The target was a phosphopantetheine-binding protein from Roseobacteraceae, with the sequence: MSDTKAAIYTLLGKFAKVDGPVDPDALIFGDGLNMSSISFTEFVLKVEDDFDATIMVEDLGEDIKTAEQLVSTLMEYVEG

The starting binder was a nanobody, numbered here sequentially rather than by an antibody scheme: QVKLQQSGGGLVQPGGSLRLSCAASESITSFFRTGWYRQAPGNQRELVATITLRGRINYADSVKGRFTISRDNAKNTVYLQMNNLEPGDTAVYYCNLEIIIEPFKTENYWGQGTQVTVSS

Structure prediction before any mutation:
Amino acid sequence: MSDTKAAIYTLLGKFAKVDGPVDPDALIFGDGLNMSSISFTEFVLKVEDDFDATIMVEDLGEDIKTAEQLVSTLMEYVEG
Amino acid sequence: QVKLQQSGGGLVQPGGSLRLSCAASESITSFFRTGWYRQAPGNQRELVATITLRGRINYADSVKGRFTISRDNAKNTVYLQMNNLEPGDTAVYYCNLEIIIEPFKTENYWGQGTQVTVSS
Repeated sequence: MSDTKAAIYTLLGKFAKVDGPVDPDALIFGDGLNMSSISFTEFVLKVEDDFDATIMVEDLGEDIKTAEQLVSTLMEYVEG
Repeated sequence: QVKLQQSGGGLVQPGGSLRLSCAASESITSFFRTGWYRQAPGNQRELVATITLRGRINYADSVKGRFTISRDNAKNTVYLQMNNLEPGDTAVYYCNLEIIIEPFKTENYWGQGTQVTVSS
């Protein structure tokens, strides 16, 4: 796992208020991380700020449900 | 529903300046991203400038160094200062407020549009 990917996971855990490492298979909403739209917004804004990226939220895949799916997609904006 | 009221457009000579304003009916510090877009006749609406909740600013290349986006959170107002205007800046300018309603969906609110005309 790259340093960048690990950093994004750390941020995700922070804004999702997870105790310990984020489970890559956890759902972002619902019974997984249970993130609110506000927490997700703050997470996205922090990723943009830390990595000088512009994330087009509506262009993220329609079927993103798990932490790994989200983080892998965000890597495209951060490294693209 | 959020209401956006724009002002500040008009007719100006090349090299001139204008300041656009966009007053929101609700706090603008609740939105993911706010900014300005423009649409000239026969063209698609294009990004001019955006500012995020955390203050990160993005400009279209064609306006960098000439336009400045800012906000006054106490007045719920976003501004676009346009300096050294060129005929190619002629367009209807729209303010936009964007909120994330789900992780992968946004809702957008648009002002009524303000005409800016730059002609000699």

All structures and changes in binding were computed predictions, not laboratory measurements.

The first variant, T106G in the binder's CDR3, was predicted to bind worse than the starting design. T106 had rested against target V57, whereas the glycine variant could not be placed reliably on the target. Glycine removes the side chain and loosens the backbone, and either effect may have contributed. The starting sequence remained the working design.

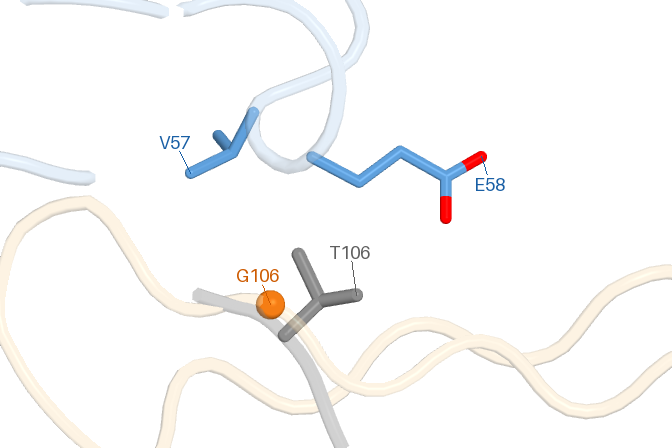
T106G near target V57 and E58, with the old side chain in gray, the new residue in orange and target residues in blue. The close-ups each come from a single predicted structure, whose polar contacts are dashed; only those that persist from model to model count as bonds in the text.

F104L, also in CDR3, was computed to be favorable and was carried forward. The phenylalanine had contacted a hydrophobic patch of target F40, L60, I64 and L70. Leucine kept these contacts except for L70, and the neighboring binder P103 gained one with target S36. A smaller hydrophobic residue may have let the loop settle more comfortably.

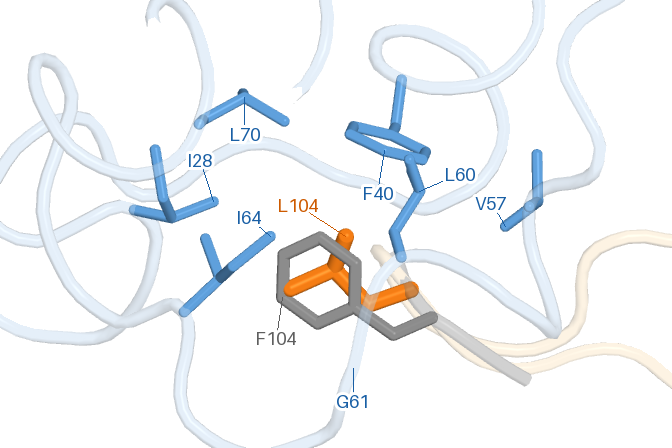
F104L among target F40, L60, I64 and L70.

Combining F32M in CDR1, L53S in CDR2 and N108H in CDR3 improved predicted binding. Binder M32 stayed on target T41, V44 and L45 but no longer reached V57, while S53 only grazed target L45, against which the leucine had packed. Binder H108 formed a hydrogen bond with target E58, which the asparagine had scarcely reached. Elsewhere, binder R54 gained packing against target D49, while P103 lost target F29 and L104 lost target L60. The new hydrogen bond was a plausible benefit, but no mutation was tested separately. All three entered the working design.

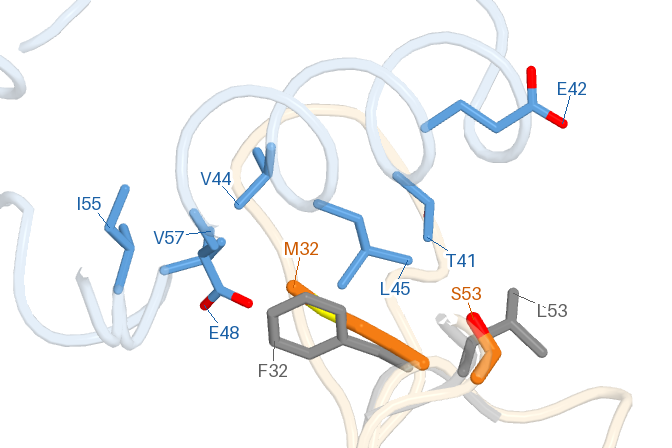
F32M and L53S beside target T41, V44, L45 and V57.

The CDR2 mutation R56E was strongly disfavored by the calculation. The arginine had lain along target E48, D52 and A53, making a salt bridge with D52 and hydrogen bonds to T54 and the A53 backbone. With glutamate, no dependable complex emerged. The charge reversal probably replaced attraction to this acidic surface with repulsion, besides removing the side chain's hydrogen-bond donors.

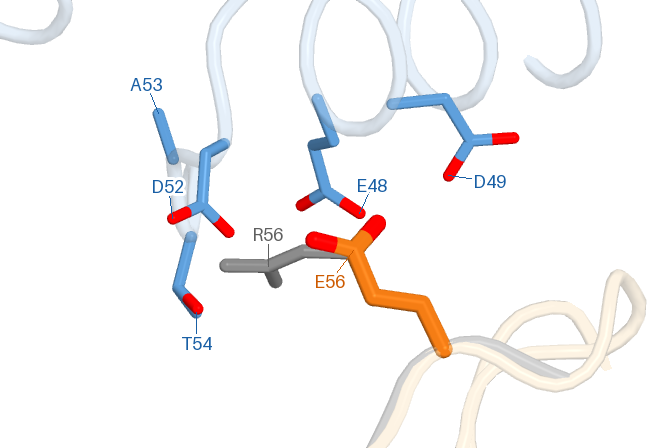
R56E laid onto the earlier design's pose, near target E48, D52, A53 and T54.

A variant carrying R54K, I100Q and L104F was predicted to bind much worse. In the working design, binder R54 contacted target L45 and formed a salt bridge with D49, I100 lay against target F40, T41 and V57, and L104 met target F40 and I64. The variant's position on the target was uncertain. A polar glutamine may have suited the largely hydrophobic surface poorly, but its effect could not be separated from the others.

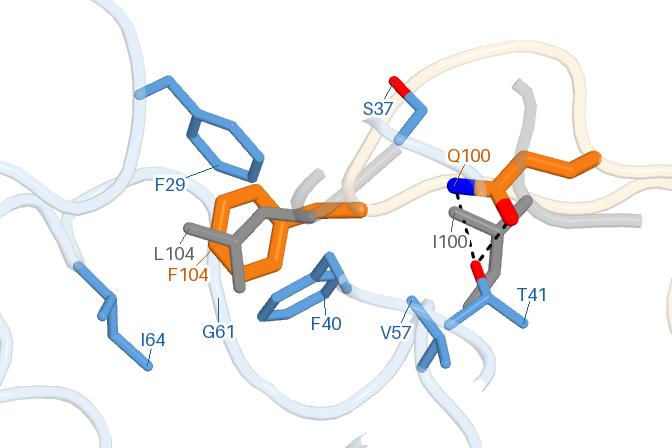
L104F and I100Q with target F40, T41, V57 and I64.

L104I reduced predicted binding. Isoleucine retained target F40 and I64 and added F29, and binder M32 regained target V57. However, binder P103 lost its contacts with target M35, S36 and F40. Isoleucine branches closer to the backbone than leucine, and this difference in shape may have displaced the adjacent proline.

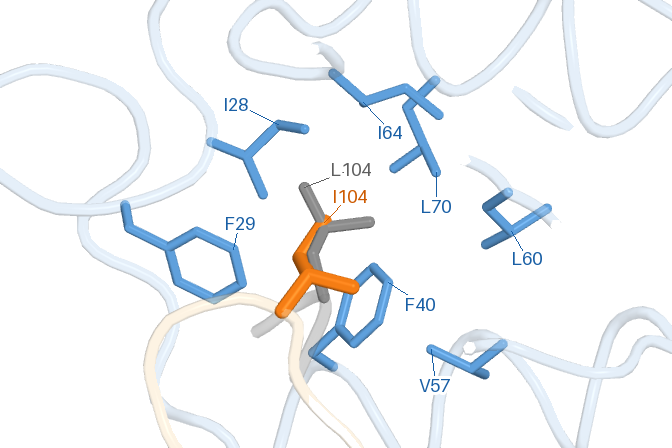
L104I beside target F29, F40 and I64.

Together, S53G, R56H and P103N were computed to be highly unfavorable. Binder S53 had made little contact, but R56 had supplied the polar network around target D52, and P103 had sat against target M35, S36 and F40. No reliable arrangement was found for the variant. Histidine is shorter than arginine and mostly neutral, and the other two mutations could have made their loops more flexible, so several causes were possible.

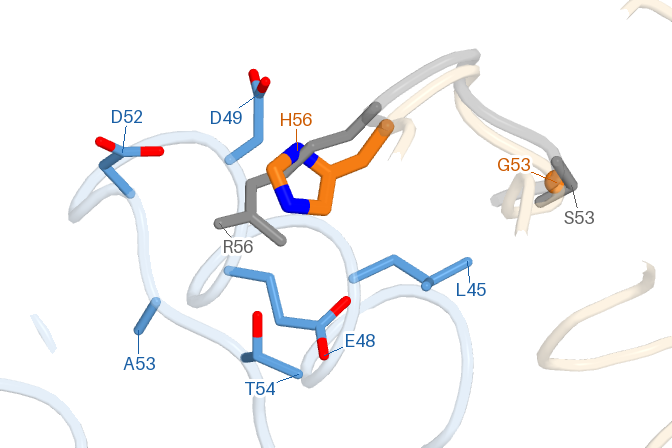
R56H and S53G near target L45, E48, D52 and T54.

Predicted binding also fell sharply with T52K, R54K and R56P, all in CDR2. Binder T52 and R54 had both contacted target L45, while R54 and R56 had paired with target D49 and D52, respectively. The new contacts could not be assigned with confidence. Proline cannot reproduce the arginine's polar bonds and may have distorted the loop, although the lysines could also have contributed.

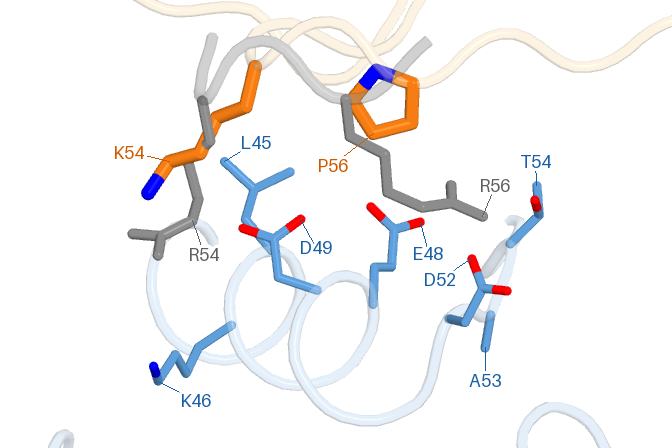
R56P and R54K near target L45, D49 and D52.

The calculation strongly disfavored the combination of R54I, N58R and P103N. Binder I54 still lay against target L45 and D49, but without the salt bridge. Binder R58 gained a hydrogen bond to target T54, whereas N103 gave up the proline's contacts and only brushed target F29. In addition, binder R33 lost its hydrogen bond to the target I55 backbone, and R56 lost its bond to target T54 and its packing on A53. The new bond apparently came at the expense of established interactions.

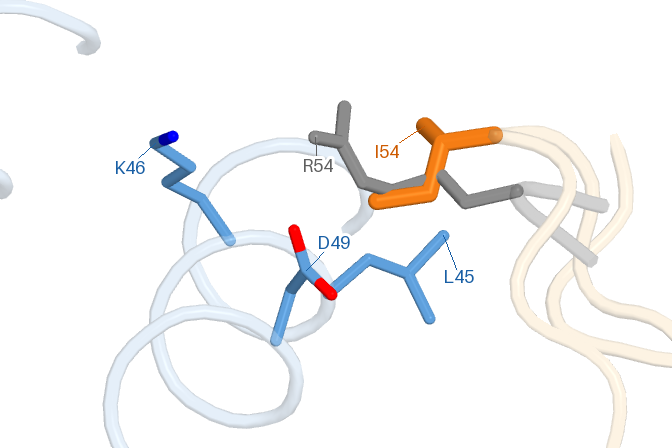
R54I beside target L45, K46 and D49.

T29S in CDR1 left predicted binding essentially unchanged. Neither threonine nor serine made persistent contact with the target, consistent with a tolerant position outside the interface. Binder P103 and L104 both gained contact with target F29, without evident benefit, and the working design stayed as it was.

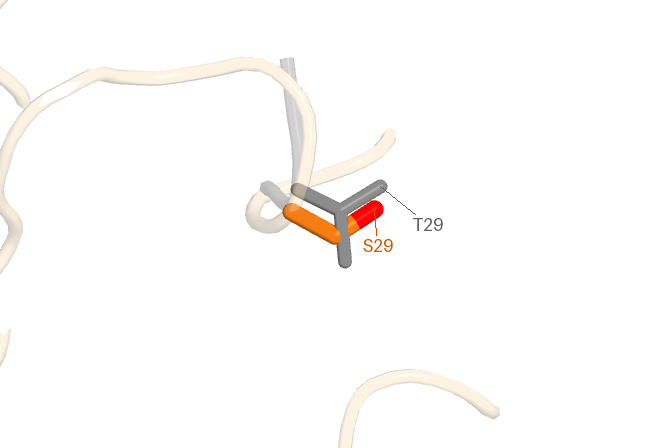
T29S in the binder, with no target residue close enough to be drawn.

The R56K variant was predicted to bind much worse. Lysine preserved the salt bridge with target D52, the hydrogen bond to the A53 backbone and contact with E48, but lost the hydrogen bond to T54 and the packing against A53. In CDR3, P103 exchanged target M35 for F29, and L104 gained target L60. Positive charge alone thus seemed insufficient, perhaps because arginine's broad guanidinium group can engage more partners at once.

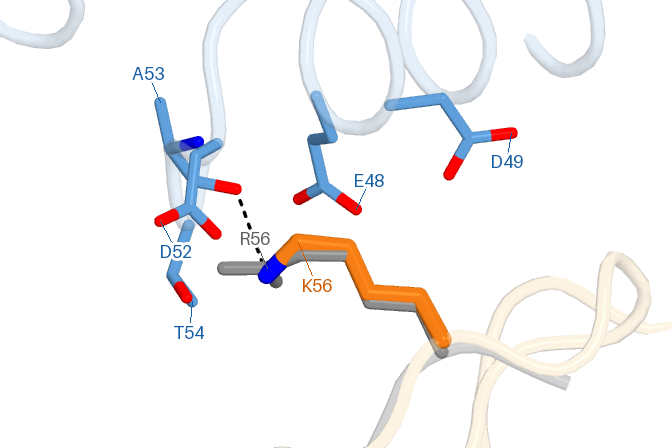
R56K with target E48, D52, A53 and T54.

L104F, this time alone, was computed to be highly unfavorable. Phenylalanine reached target I28, F29, L60 and L70 in addition to F40 and I64, but binder P103 lost target M35 and S36 while gaining F29. As with isoleucine, wider contact at position 104 coincided with a shift in the proline's contacts, suggesting that the fit of the whole loop mattered more. This mutation may also have accounted for much of the loss in the earlier variant that contained it.

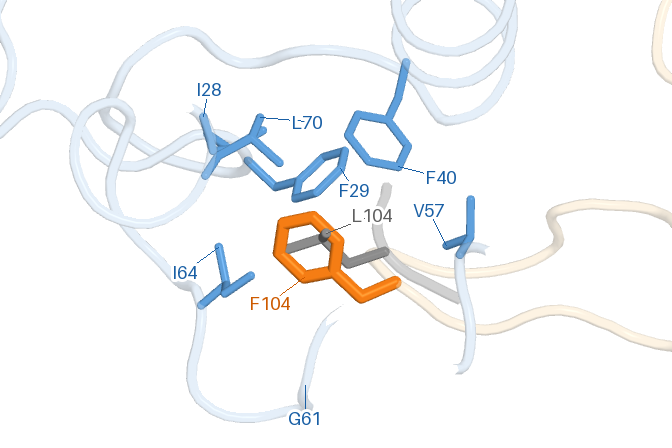
L104F among target I28, F29, F40, I64 and L70.

A variant combining T29S with the CDR3 mutations E98S and I100V was predicted to bind better and became the working design. Binder E98 had been close to the similarly charged target E58, whereas S98 made no lasting contact. Binder V100 touched target S37 in place of F40, T41 and V57. Binder M32 and L104 regained target V57 and L60, respectively, and T106 lost a hydrogen bond to target E58. Since T29S alone had been neutral, the gain probably came from relieved repulsion, repacking around the smaller valine, or both.

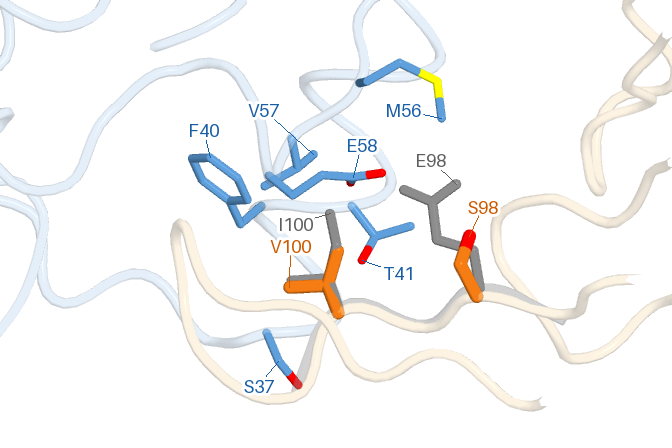
I100V and E98S near target S37, F40, V57 and E58.

Introducing T52W, S53G and R56Y into this design greatly reduced predicted binding. Binder T52 had rested on target L45, which S53 only skimmed, and R56 had by now added a hydrogen bond to the target D52 backbone. The variant had no well-defined binding mode. Tyrosine could not supply the salt bridge, and tryptophan may have crowded the target helix, but their effects were not separated.

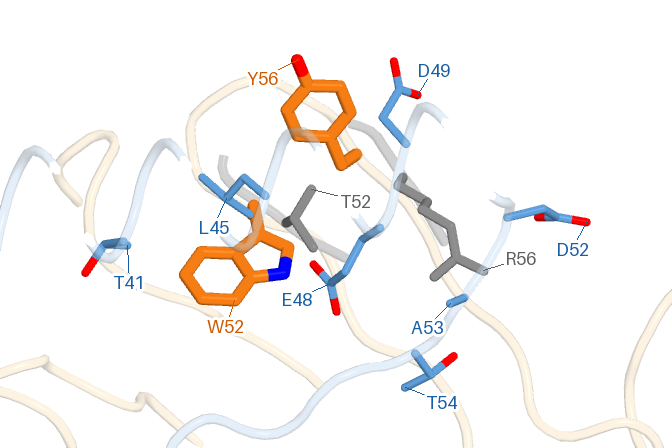
R56Y and T52W near target L45, E48 and D52.

T52L was strongly disfavored by the calculation. The threonine had contacted target L45, and with leucine the binder could no longer be positioned confidently. Although leucine is chemically suited to a hydrophobic partner, the site may have required threonine's smaller size or its hydroxyl group. The contacts did not settle which.

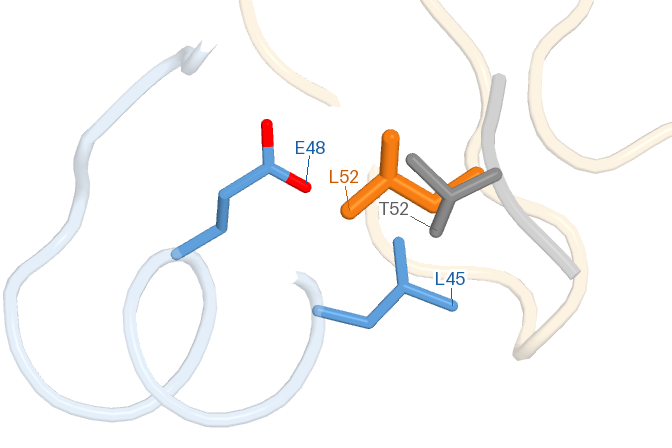
T52L beside target L45 and E48.

With R56L, predicted binding was greatly reduced. Leucine retained only the contact with target E48, losing the salt bridge and hydrogen bonds around D52, A53 and T54. Binder R54 also lost its packing against target D49, although V100 gained target T41. As with lysine, the result suggested that this site depended on arginine's full set of polar interactions.

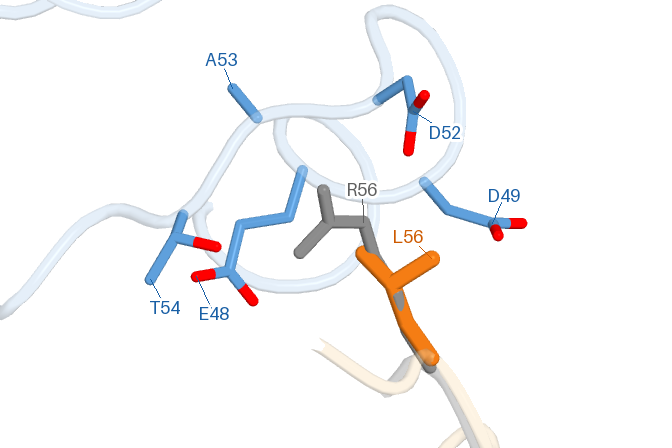
R56L with target E48, D52, A53 and T54.

The variant bearing R33T, N58D and L104M was predicted to bind far worse. Binder R33 had formed a salt bridge with target E48, bonded to the I55 backbone and touched M56. Binder N58 had hydrogen-bonded to target T54, and L104 had occupied the hydrophobic patch. No trustworthy complex was obtained. Removing a positive charge and adding a negative one near an acidic surface was a likely cause, though methionine's share remained unknown.

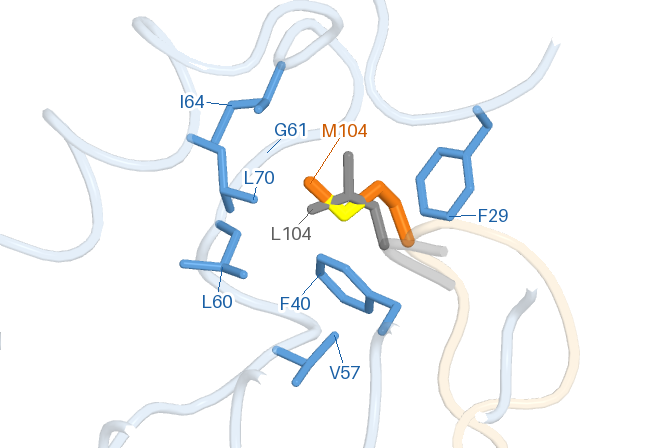
L104M among target F40, L60 and I64.

T106R was computed to be highly unfavorable. The threonine had lain against target V57, and the placement of the arginine variant was unresolved. Nearby target E58 and D59 might have attracted a positive charge, but no benefit appeared. Taken with T106G, this suggested a preference for a compact side chain that both covers V57 and supports the loop.

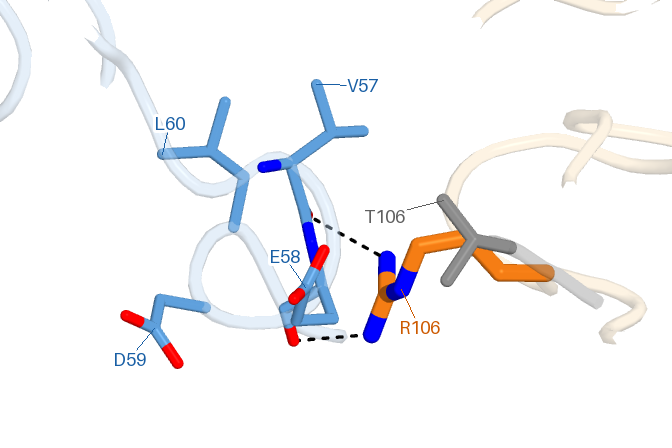
T106R near target V57, E58, D59 and L60.

The best design overall therefore carried T29S, F32M, L53S, E98S, I100V, F104L and N108H. It was predicted to bind far better than the starting nanobody, with moderate confidence in its modelled interface. Its sequence was: QVKLQQSGGGLVQPGGSLRLSCAASESISSFMRTGWYRQAPGNQRELVATITSRGRINYADSVKGRFTISRDNAKNTVYLQMNNLEPGDTAVYYCNLSIVIEPLKTEHYWGQGTQVTVSS

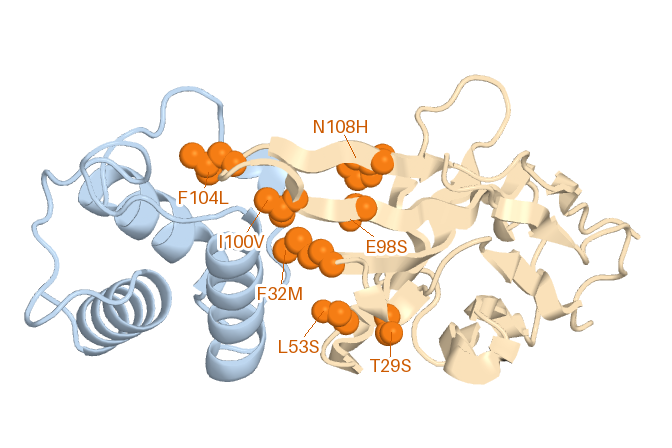
The final complex, with the target in pale blue, the binder in pale orange and side chains that differ from the start as orange spheres.

Overall, the predictions favored a binder that met the target's acidic residues with arginines. The clearest case was binder R56, which engaged target D52, A53 and T54 and for which even lysine was a poor substitute. Binder R33 paired with target E48, and R54 with target E42 and D49, although these arginines were replaced only alongside other mutations. The same caution applied to the hydrogen bonds from binder N58 to target T54 and from H108 to target E58, and to the neutral serine at binder position 98.

On the target's hydrophobic surfaces, the predictions favored fit over bulk. Leucine was preferred at binder position 104 against target F40, L60 and I64, with P103 seated beside it on target M35, S36 and F40. Threonines were favored at binder positions 52 and 106, against target L45 and V57, while binder M32 and V100 were accepted as parts of favorable combinations. The changes to avoid were replacing R56, placing acidic side chains opposite the target's carboxylates, enlarging positions 52 or 106, reducing 106 to glycine, and putting phenylalanine or isoleucine at 104.